The target was the antitoxin HicB from Fibrobacter, or possibly one domain of it. Its binding site spanned strands, acidic loops and neighboring helices.

Target sequence: MNYVARFFKDGDGIGVEFPDVPGAFTCADSMEEAKQMAKECLDGVLSVMLDRRDPLPEAKTKADPKRRLFPVFVDERLAIAYSVFEARRGKSAAEISRRMGISRQAYQRLEDPKSSLSVSTLIKLADALGKKLEVRLV

Starting antibody Fv: VH: EVQLQESGPGLAKPSQTLSLTCSVTGSSITSEPWNWIRKFPGNKLEYMGYIRRSGSTSYNPSLKSQISITRDTSKNHYYLQLNSVTTEDTATYYCARFSPNFFLSEVWGTGTTVTVSS VL: DIVLTQSPASLPVSLGQRATISCRASKSVDDDENHLVHWYQQKPGQPPKPLIYLDSNLESGVPARFSGSGSGTDFTLNIHPVEEEDAATYYCQHPQPGSLTFGGGTKLEIK

In silico complex, binder last:
């Protein structure tokens, strides 16, 4: 899961925005710092959006180094938690937790980006949601 | 707890340089971005500029030729300098900290009023 | 450059009613960026305080009777029900570095 950031001149420093993620702005004093700040900014905004149960933003903007458009990867645990939330959209958490044989409280940890999830738990969760689990190392 | 307090001359004459100090307690001025905002007699607010963690700056383009923001990290103070003031620079001046995210002005000083008059 | 236009400039409201404050961002002919605003509350004799960030997110300690929304260049702050302590001037702000602009303010008055 990644979103493209635009890097631009801001006074003596560098500004950062995400065309596809409204409200994700930051700044830095160098390009190296700007890339790091862009990641912290993206993760922060998406974490807030997940807490609000907002739809996951569509990643429409393509990377283009000539226009200073670079991909920024979302924290993997946050990306997994948001993906689980999106896959459950339109279904009750109570129903999914029953299918998994766990409490609703235990289920809510599976949608929490701070939780550590095992591969076997993800497999069971995908099955309960009627989804396929695909894992790629990029 | 972070607290900000502005101080300045109260009165300035046209063509002079206006110099203001923001005294910060409860946080290091090198850990966050810090800005200056002013409120005109008609209750209009104007962003003036800010200083980043490194000490680099960004200014409102309308003020670019007049404004300078600096800091003294040993005193934990940052400063506003506005050159060649006119009566239109009469305002209440606020210092404020930006949130680490989203550029929200999260903590404001109490404000200091400067009158520019002959 | 972005200009934020707030309306109304003055809003008299009875206790318990809904107050609706509008903020609109201008744009140039070639500007198609999405815009976001923060909202600040300034009570008499006090500095402004943050109220809502990124259109709709309430700051810590802000009552649930405050809400915000936005779409494109149009943003709205709602207060329902209005209470006596809500008498203040409200400002929207565009938070982008280099384009940090404020709306002209809306003075909420209790009838």
């Amino acid at each position: 899961m990644n979103y493209v950031a635009r890097f631009f001149k801001d006074g003596d420093g560098i500004g950062v925005e995400f065309p596809d993620v409204p409200g994700a702005f930051t700044c830095a004093d160098s390009m190296e710092e700007a890339k790091q700040m862009a990641k912290e900014c993206l993760d922060g905004v998406l974490s807030v959006m997940l807490d609000r149960r907002d739809p996951l933003p569509e990643a429409k903007t393509k990377a283009d180094p000539k226009r200073r458009l670079f991909p920024v990867f979302v924290d993997e645990r946050l990306a997994i938690a948001y993906s689980v939330f999106e896959a459950r959209r339109g279904k009750s958490a109570a129903e999914i937790s029953r299918r998994m044989g766990i409490s609703r409280q235990a289920y809510q940890r599976l949608e929490d980006p701070k939780s550590s999830l095992s591969v076997s738990t993800l497999i069971k969760l995908a099955d309960a949601l009627g989804k396929k689990l695909e894992v790629r190392l990029v | 707890e972070v607290q900000l307090q502005e101080s300045g001359p109260g009165l300035a004459k046209p063509s002079q340089t206006l110099s203001l100090t923001c005294s910060v307690t409860g946080s290091s001025i090198t850990s966050e971005p810090w800005n200056w905002i002013r409120k005109f007699p008609g209750n209009k607010l104007e962003y003036m500029g800010y200083i980043r963690r490194s000490g680099s700056t960004s200014y409102n383009p309308s003020l670019k030729s007049q404004i300078s923001i600096t800091r003294d990290t040993s005193k934990n103070h940052y400063y506003l300098q506005l050159n060649s003031v006119t009566t239109e620079d009469t305002a209440t001046y606020y210092c404020a900290r930006f949130s680490p995210n989203f550029f929200l002005s999260e903590v404001w000083g109490t404000g200091t009023t400067v009158t520019v008059s002959s | 450059d972005i200009v934020l236009t707030q309306s109304p400039a003055s809003l008299p409201v009875s206790l318990g009613q809904r107050a609706t404050i509008s903020c609109r961002a201008s744009k140039s002919v070639d500007d198609d960026e999405n815009h976001l605003v923060h909202w600040y509350q300034q009570k008499p004799g006090q500095p402004p305080k943050p109220l809502i960030y990124l259109d709709s997110n309430l700051e810590s300690g802000v009552p649930a009777r405050f809400s915000g929304s936005g779409s494109g260049t149009d943003f709205t702050l709602n207060i329902h029900p209005v209470e006596e302590e809500d008498a203040a001037t409200y400002y929207c702000q565009h938070p982008q570095p280099g384009s940090l602009t404020f709306g002209g303010g809306t003075k909420l008055e209790i009838k």

Numbering ran sequentially along each chain rather than by an antibody scheme. Every structure and binding outcome here came from computation, not experiment.

The first design put leucine in place of heavy-chain Phe102, which lay against target Val45, and lysine in place of light-chain Pro97, which grazed target Asp10. Predicted binding was reduced. No reliable pose emerged to explain why, and the starting antibody remained the working design.

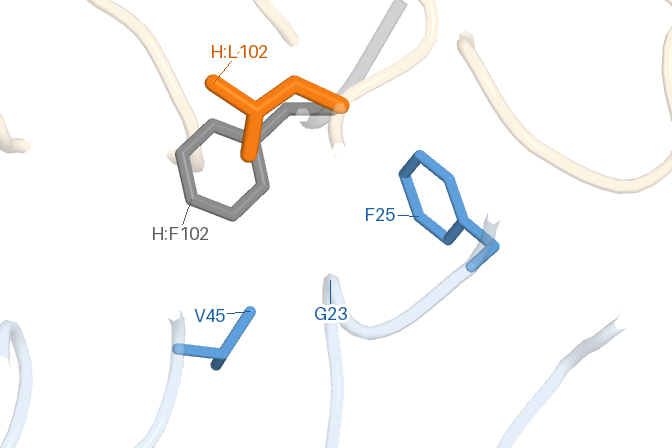
Leucine (orange) in place of heavy-chain Phe102 (gray), with target Gly23, Phe25 and Val45 (blue). Dashes in these pictures mark polar contacts in a single prediction; a bond that most other predictions lack is treated as absent in the text.

Next came lysine in place of heavy-chain Ser54, which touched and hydrogen-bonded to target Asp29. This form was predicted to grip far more tightly and became the working design. Lysine held Asp29 through a backbone hydrogen bond, while heavy-chain Pro33 gained contact with target Cys27, and heavy-chain Arg52 with target Gly13 and Ala28. A positive charge probably suited this acidic patch, although the lysine formed no salt bridge.

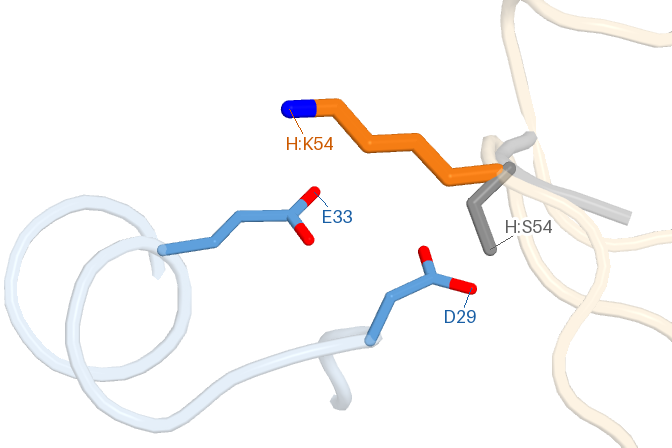
Lysine in place of heavy-chain Ser54, with target Asp29 and Glu33.

The third design put tyrosine in place of heavy-chain Arg53, which rested on target Met37, and arginine in place of heavy-chain Ser58, which hydrogen-bonded to target Asp10. The pair sharply reduced modelled affinity and was dropped. Without a dependable pose, the cause remained unclear.

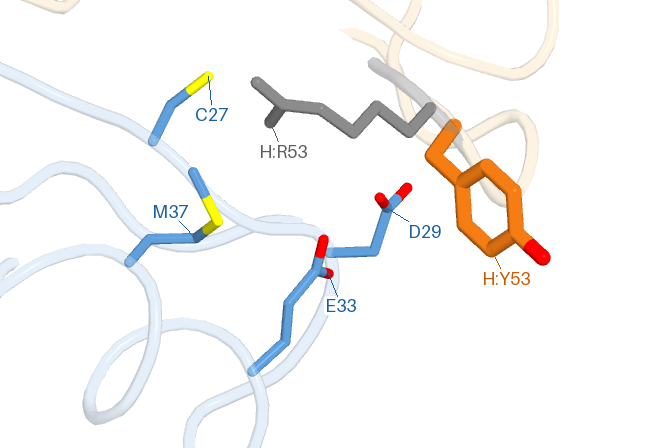
Tyrosine in place of heavy-chain Arg53, laid onto the earlier pose, with target Asp29, Glu33 and Met37.

Lysine was then tried in place of light-chain Leu36, which contacted target Pro22 and Gly23. The change was computed to be about binding-neutral and was not kept. Lysine still met Pro22, perhaps because its long carbon chain could stand in for leucine, and heavy-chain Phe103 picked up target Phe25.

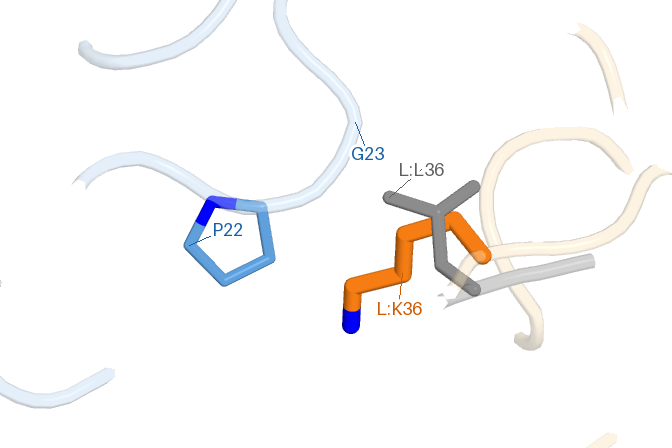
Lysine in place of light-chain Leu36, with target Pro22 and Gly23.

The fifth design put leucine in place of heavy-chain Phe103, which lay on target Thr26 and Cys27, and tyrosine in place of light-chain His35, which had no lasting target contact. Together they favored predicted binding and joined the working design. Leucine settled on target Phe25 and Thr26, tyrosine brushed target Pro22, and light-chain Pro97 reached target Gly15. The smaller hydrophobic side chain may have fitted the strand better, but neither change was tested alone.

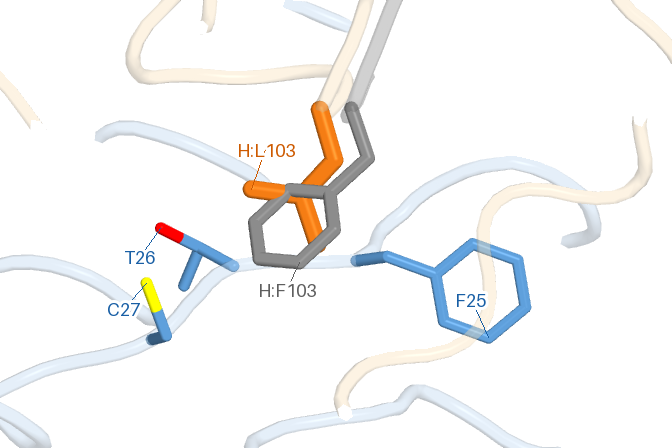
Leucine in place of heavy-chain Phe103, with target Phe25, Thr26 and Cys27.

Isoleucine in place of heavy-chain Phe102 came next, with serine in place of light-chain Pro97. The phenylalanine covered target Gly44 and Val45, and the proline now nestled against target Phe8, Gly15 and Phe25. The computed effect on binding was strongly unfavorable, so both were discarded. Isoleucine only skimmed Phe25 and Val45, while serine hydrogen-bonded to target Asp10. That polar bond apparently could not repay the lost nonpolar packing.

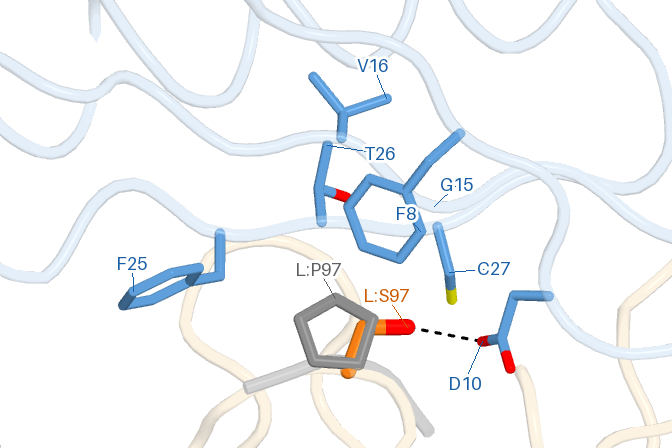
Serine in place of light-chain Pro97, with target Phe8, Asp10, Gly15 and Phe25.

The seventh design put isoleucine in place of heavy-chain Leu103, which touched target Phe25 and Thr26, and tyrosine in place of light-chain Leu54, which met target Gly23, Val48 and Arg52. Predicted binding fell steeply, and the working design stood. The antibody shifted: isoleucine had no stable contact, tyrosine held only Gly23, and heavy-chain Phe102 left the target helix. Tyrosine may have been too bulky for the space leucine filled.

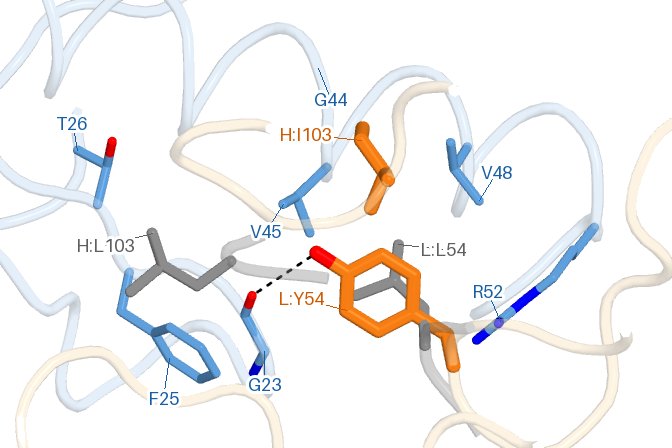
Tyrosine in place of light-chain Leu54 and isoleucine in place of heavy-chain Leu103, with target Gly23, Phe25, Thr26 and Val48.

Valine then went in place of light-chain Gly98, which only just reached target Asp10. This form was expected to grip about as tightly and was set aside. Valine found target Phe8, but heavy-chain contacts with target Asp10, Asp12 and Cys41 were lost, plausibly cancelling the gain.

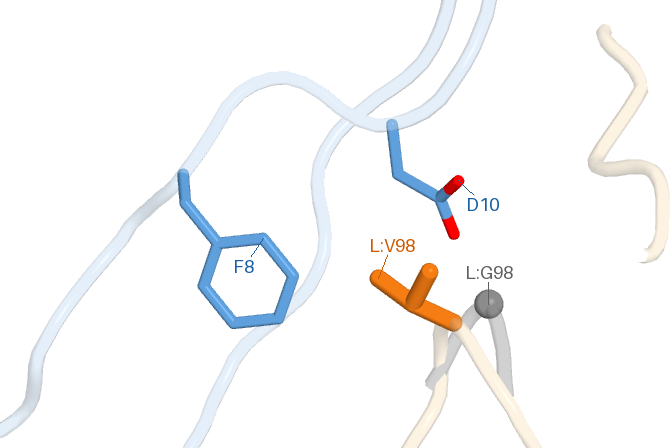
Valine in place of light-chain Gly98, with target Phe8 and Asp10.

The ninth design put tryptophan in place of heavy-chain Asn101, which touched target Cys41, and isoleucine in place of heavy-chain Leu103, which sat on target Phe25 and Thr26. The pair was roughly affinity-neutral in the model and was not adopted. Tryptophan spread across target Met37, Glu40, Cys41 and Val45, but isoleucine moved to target Gly44, and heavy-chain Arg53 lost its salt bridge to target Glu33. Broader helix coverage seemed to be offset by losses elsewhere.

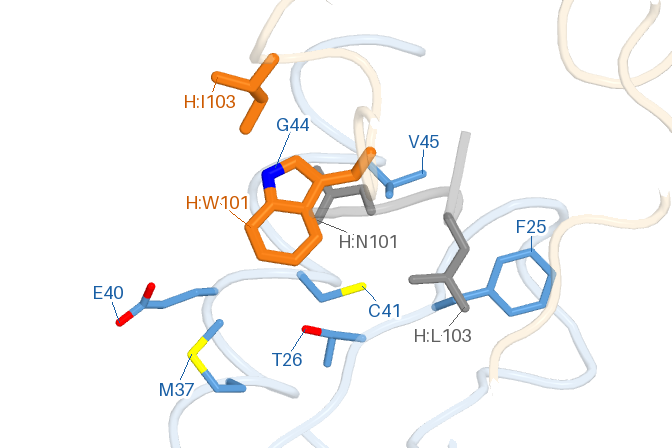
Tryptophan in place of heavy-chain Asn101 and isoleucine in place of heavy-chain Leu103, the old binder laid onto the new pose, with target Phe25, Met37, Cys41 and Gly44.

Next, glycine went in place of light-chain Asp30, which made no stable target contact, and serine in place of light-chain Asn57, which hydrogen-bonded to target Arg52. This was a predicted gain for binding, and both entered the working design. Serine kept the bond, glycine still lacked a steady partner, and light-chain Tyr53 reached target Val48. A shorter side chain may have let the helix approach, or shedding a negative charge may have suited the acidic site.

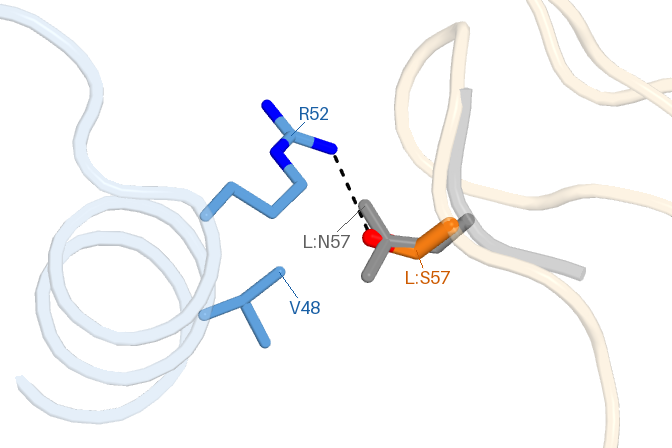
Serine in place of light-chain Asn57, with target Val48 and Arg52.

The eleventh design put methionine in place of heavy-chain Gly55, whose backbone hydrogen-bonded to target Asp29. Applied to the working design, it was predicted to be about binding-neutral and was left out. Methionine merely grazed Asp29, suggesting that its added bulk found little to hold.

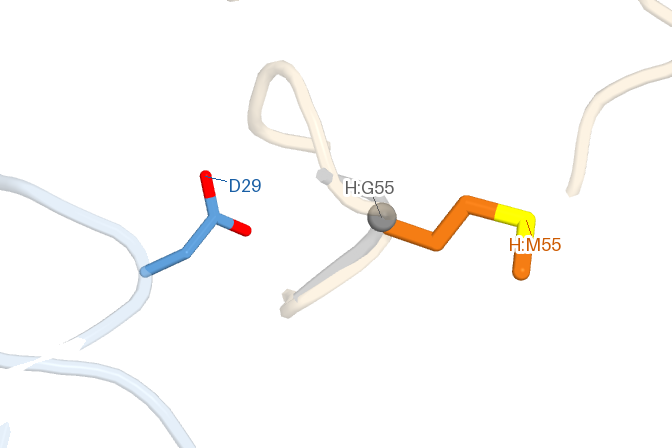
Methionine in place of heavy-chain Gly55, with target Asp29.

Aspartate in place of heavy-chain Arg52 was then paired with phenylalanine in place of heavy-chain Asn101. The arginine formed salt bridges to target Asp10 and Asp12 and lay along target Gly13, Cys27 and Ala28, while the asparagine touched target Cys41. The modelled effect on binding was strongly unfavorable, and the pair was rejected. Aspartate held nothing steadily, and the pose shifted, placing phenylalanine outside the site on target Phe7, Met31, Arg68 and Phe70. Charge repulsion was a likely cause, though the changes were not separated.

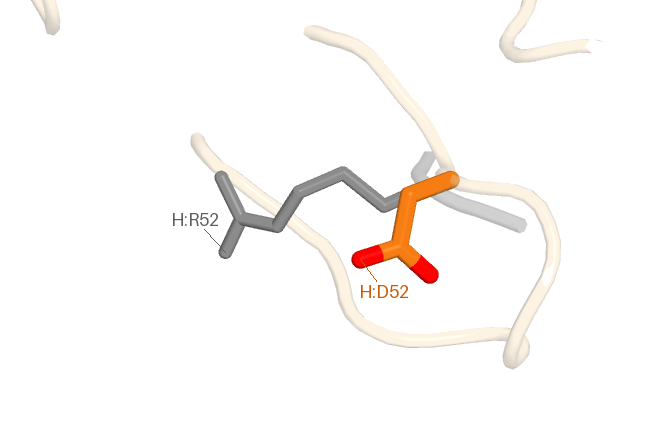
Aspartate in place of heavy-chain Arg52, the old binder laid onto the new pose, with no target residue near enough to draw.

The thirteenth design put isoleucine in place of heavy-chain Asn101, which met target Cys41, and valine in place of heavy-chain Phe102, which covered target Gly44 and Val45. Predicted binding was essentially unchanged, and neither was retained. Isoleucine leaned on target Glu40, while valine lightly touched target Phe25 and Val45. The aromatic ring thus appeared dispensable here, hinting that replacing light-chain Pro97 had contributed to the losses in the first and sixth designs.

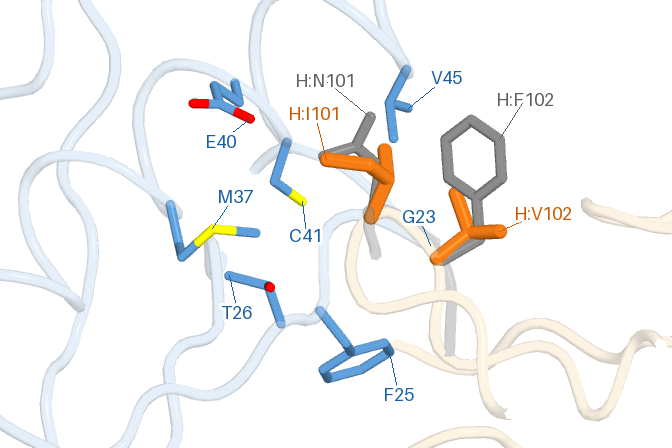
Isoleucine in place of heavy-chain Asn101 and valine in place of heavy-chain Phe102, with target Phe25, Glu40, Cys41 and Val45.

Alanine then went in place of heavy-chain Lys54, which contacted target Asp29, and glycine in place of light-chain Leu54, which lay against target Gly23 and Val48. This form was predicted to grip far less tightly and was dropped. Alanine kept the Asp29 contacts, whereas glycine kept only a backbone hydrogen bond to target Arg52. Lost hydrophobic packing, lost positive charge or both could have been responsible.

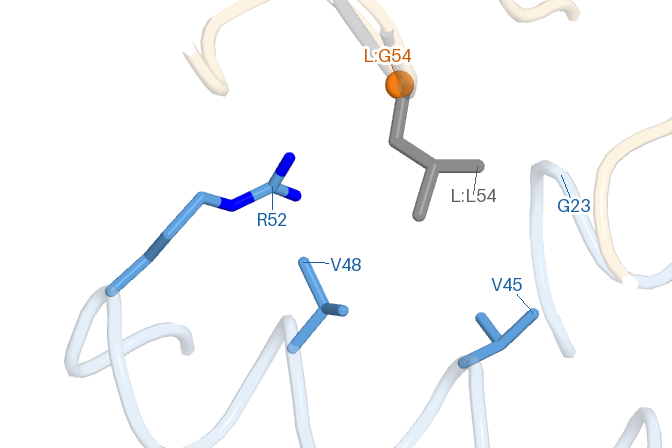
Glycine in place of light-chain Leu54, with target Gly23, Val48 and Arg52.

The fifteenth design put lysine in place of heavy-chain Gly55, whose backbone bonded to target Asp29, and threonine in place of light-chain Leu36, which touched target Pro22 and Gly23. The pair was computed to be roughly affinity-neutral and was not kept. Lysine preserved the backbone bond, and threonine exchanged Pro22 packing for a hydrogen bond to the Gly23 backbone, apparently an even trade.

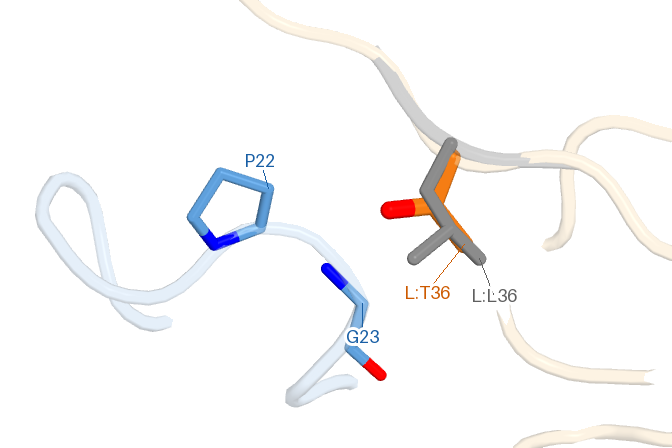
Threonine in place of light-chain Leu36, with target Pro22 and Gly23.

The tenth design was the best overall, with a confidently modelled interface and far better predicted binding than the start. It carried lysine in place of heavy-chain Ser54, leucine in place of heavy-chain Phe103, and glycine, tyrosine and serine in place of light-chain Asp30, His35 and Asn57, respectively.

Final sequence: VH: EVQLQESGPGLAKPSQTLSLTCSVTGSSITSEPWNWIRKFPGNKLEYMGYIRRKGSTSYNPSLKSQISITRDTSKNHYYLQLNSVTTEDTATYYCARFSPNFLLSEVWGTGTTVTVSS VL: DIVLTQSPASLPVSLGQRATISCRASKSVGDDENYLVHWYQQKPGQPPKPLIYLDSSLESGVPARFSGSGSGTDFTLNIHPVEEEDAATYYCQHPQPGSLTFGGGTKLEIK

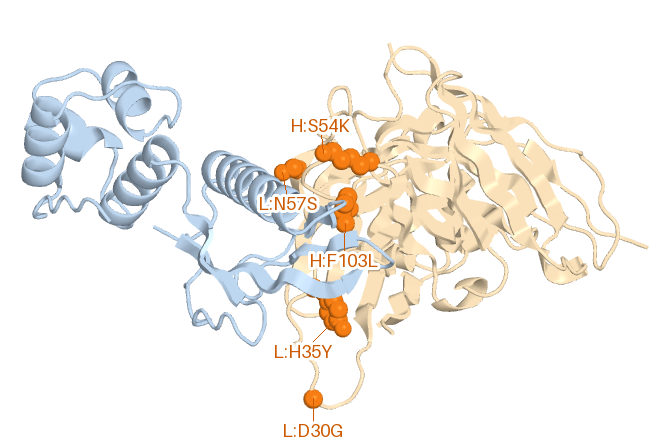
The whole final complex, with the target pale blue, the binder pale orange and side chains differing from the start as orange spheres.

The predictions favored positive and hydrogen-bonding residues facing target Asp10, Asp12, Asp29 and Glu33: heavy-chain Arg52, Arg53 and Lys54, supported by heavy-chain Tyr50, Ser56 and Ser58. They also favored moderately sized nonpolar side chains, with heavy-chain Leu103 and light-chain Pro97 around target Phe25, and light-chain Leu54 against target Gly23 and Val48. Heavy-chain Phe102 covered target Gly44 and Val45, while small polar light-chain Ser56 and Ser57 served target Arg52.

They disfavored designs that reversed or removed those positive charges, replaced light-chain Pro97, or greatly enlarged or shrank light-chain Leu54, although each of these warnings came from paired changes. Extra bulk at heavy-chain positions 55 and 101 or light-chain position 98 brought no predicted benefit.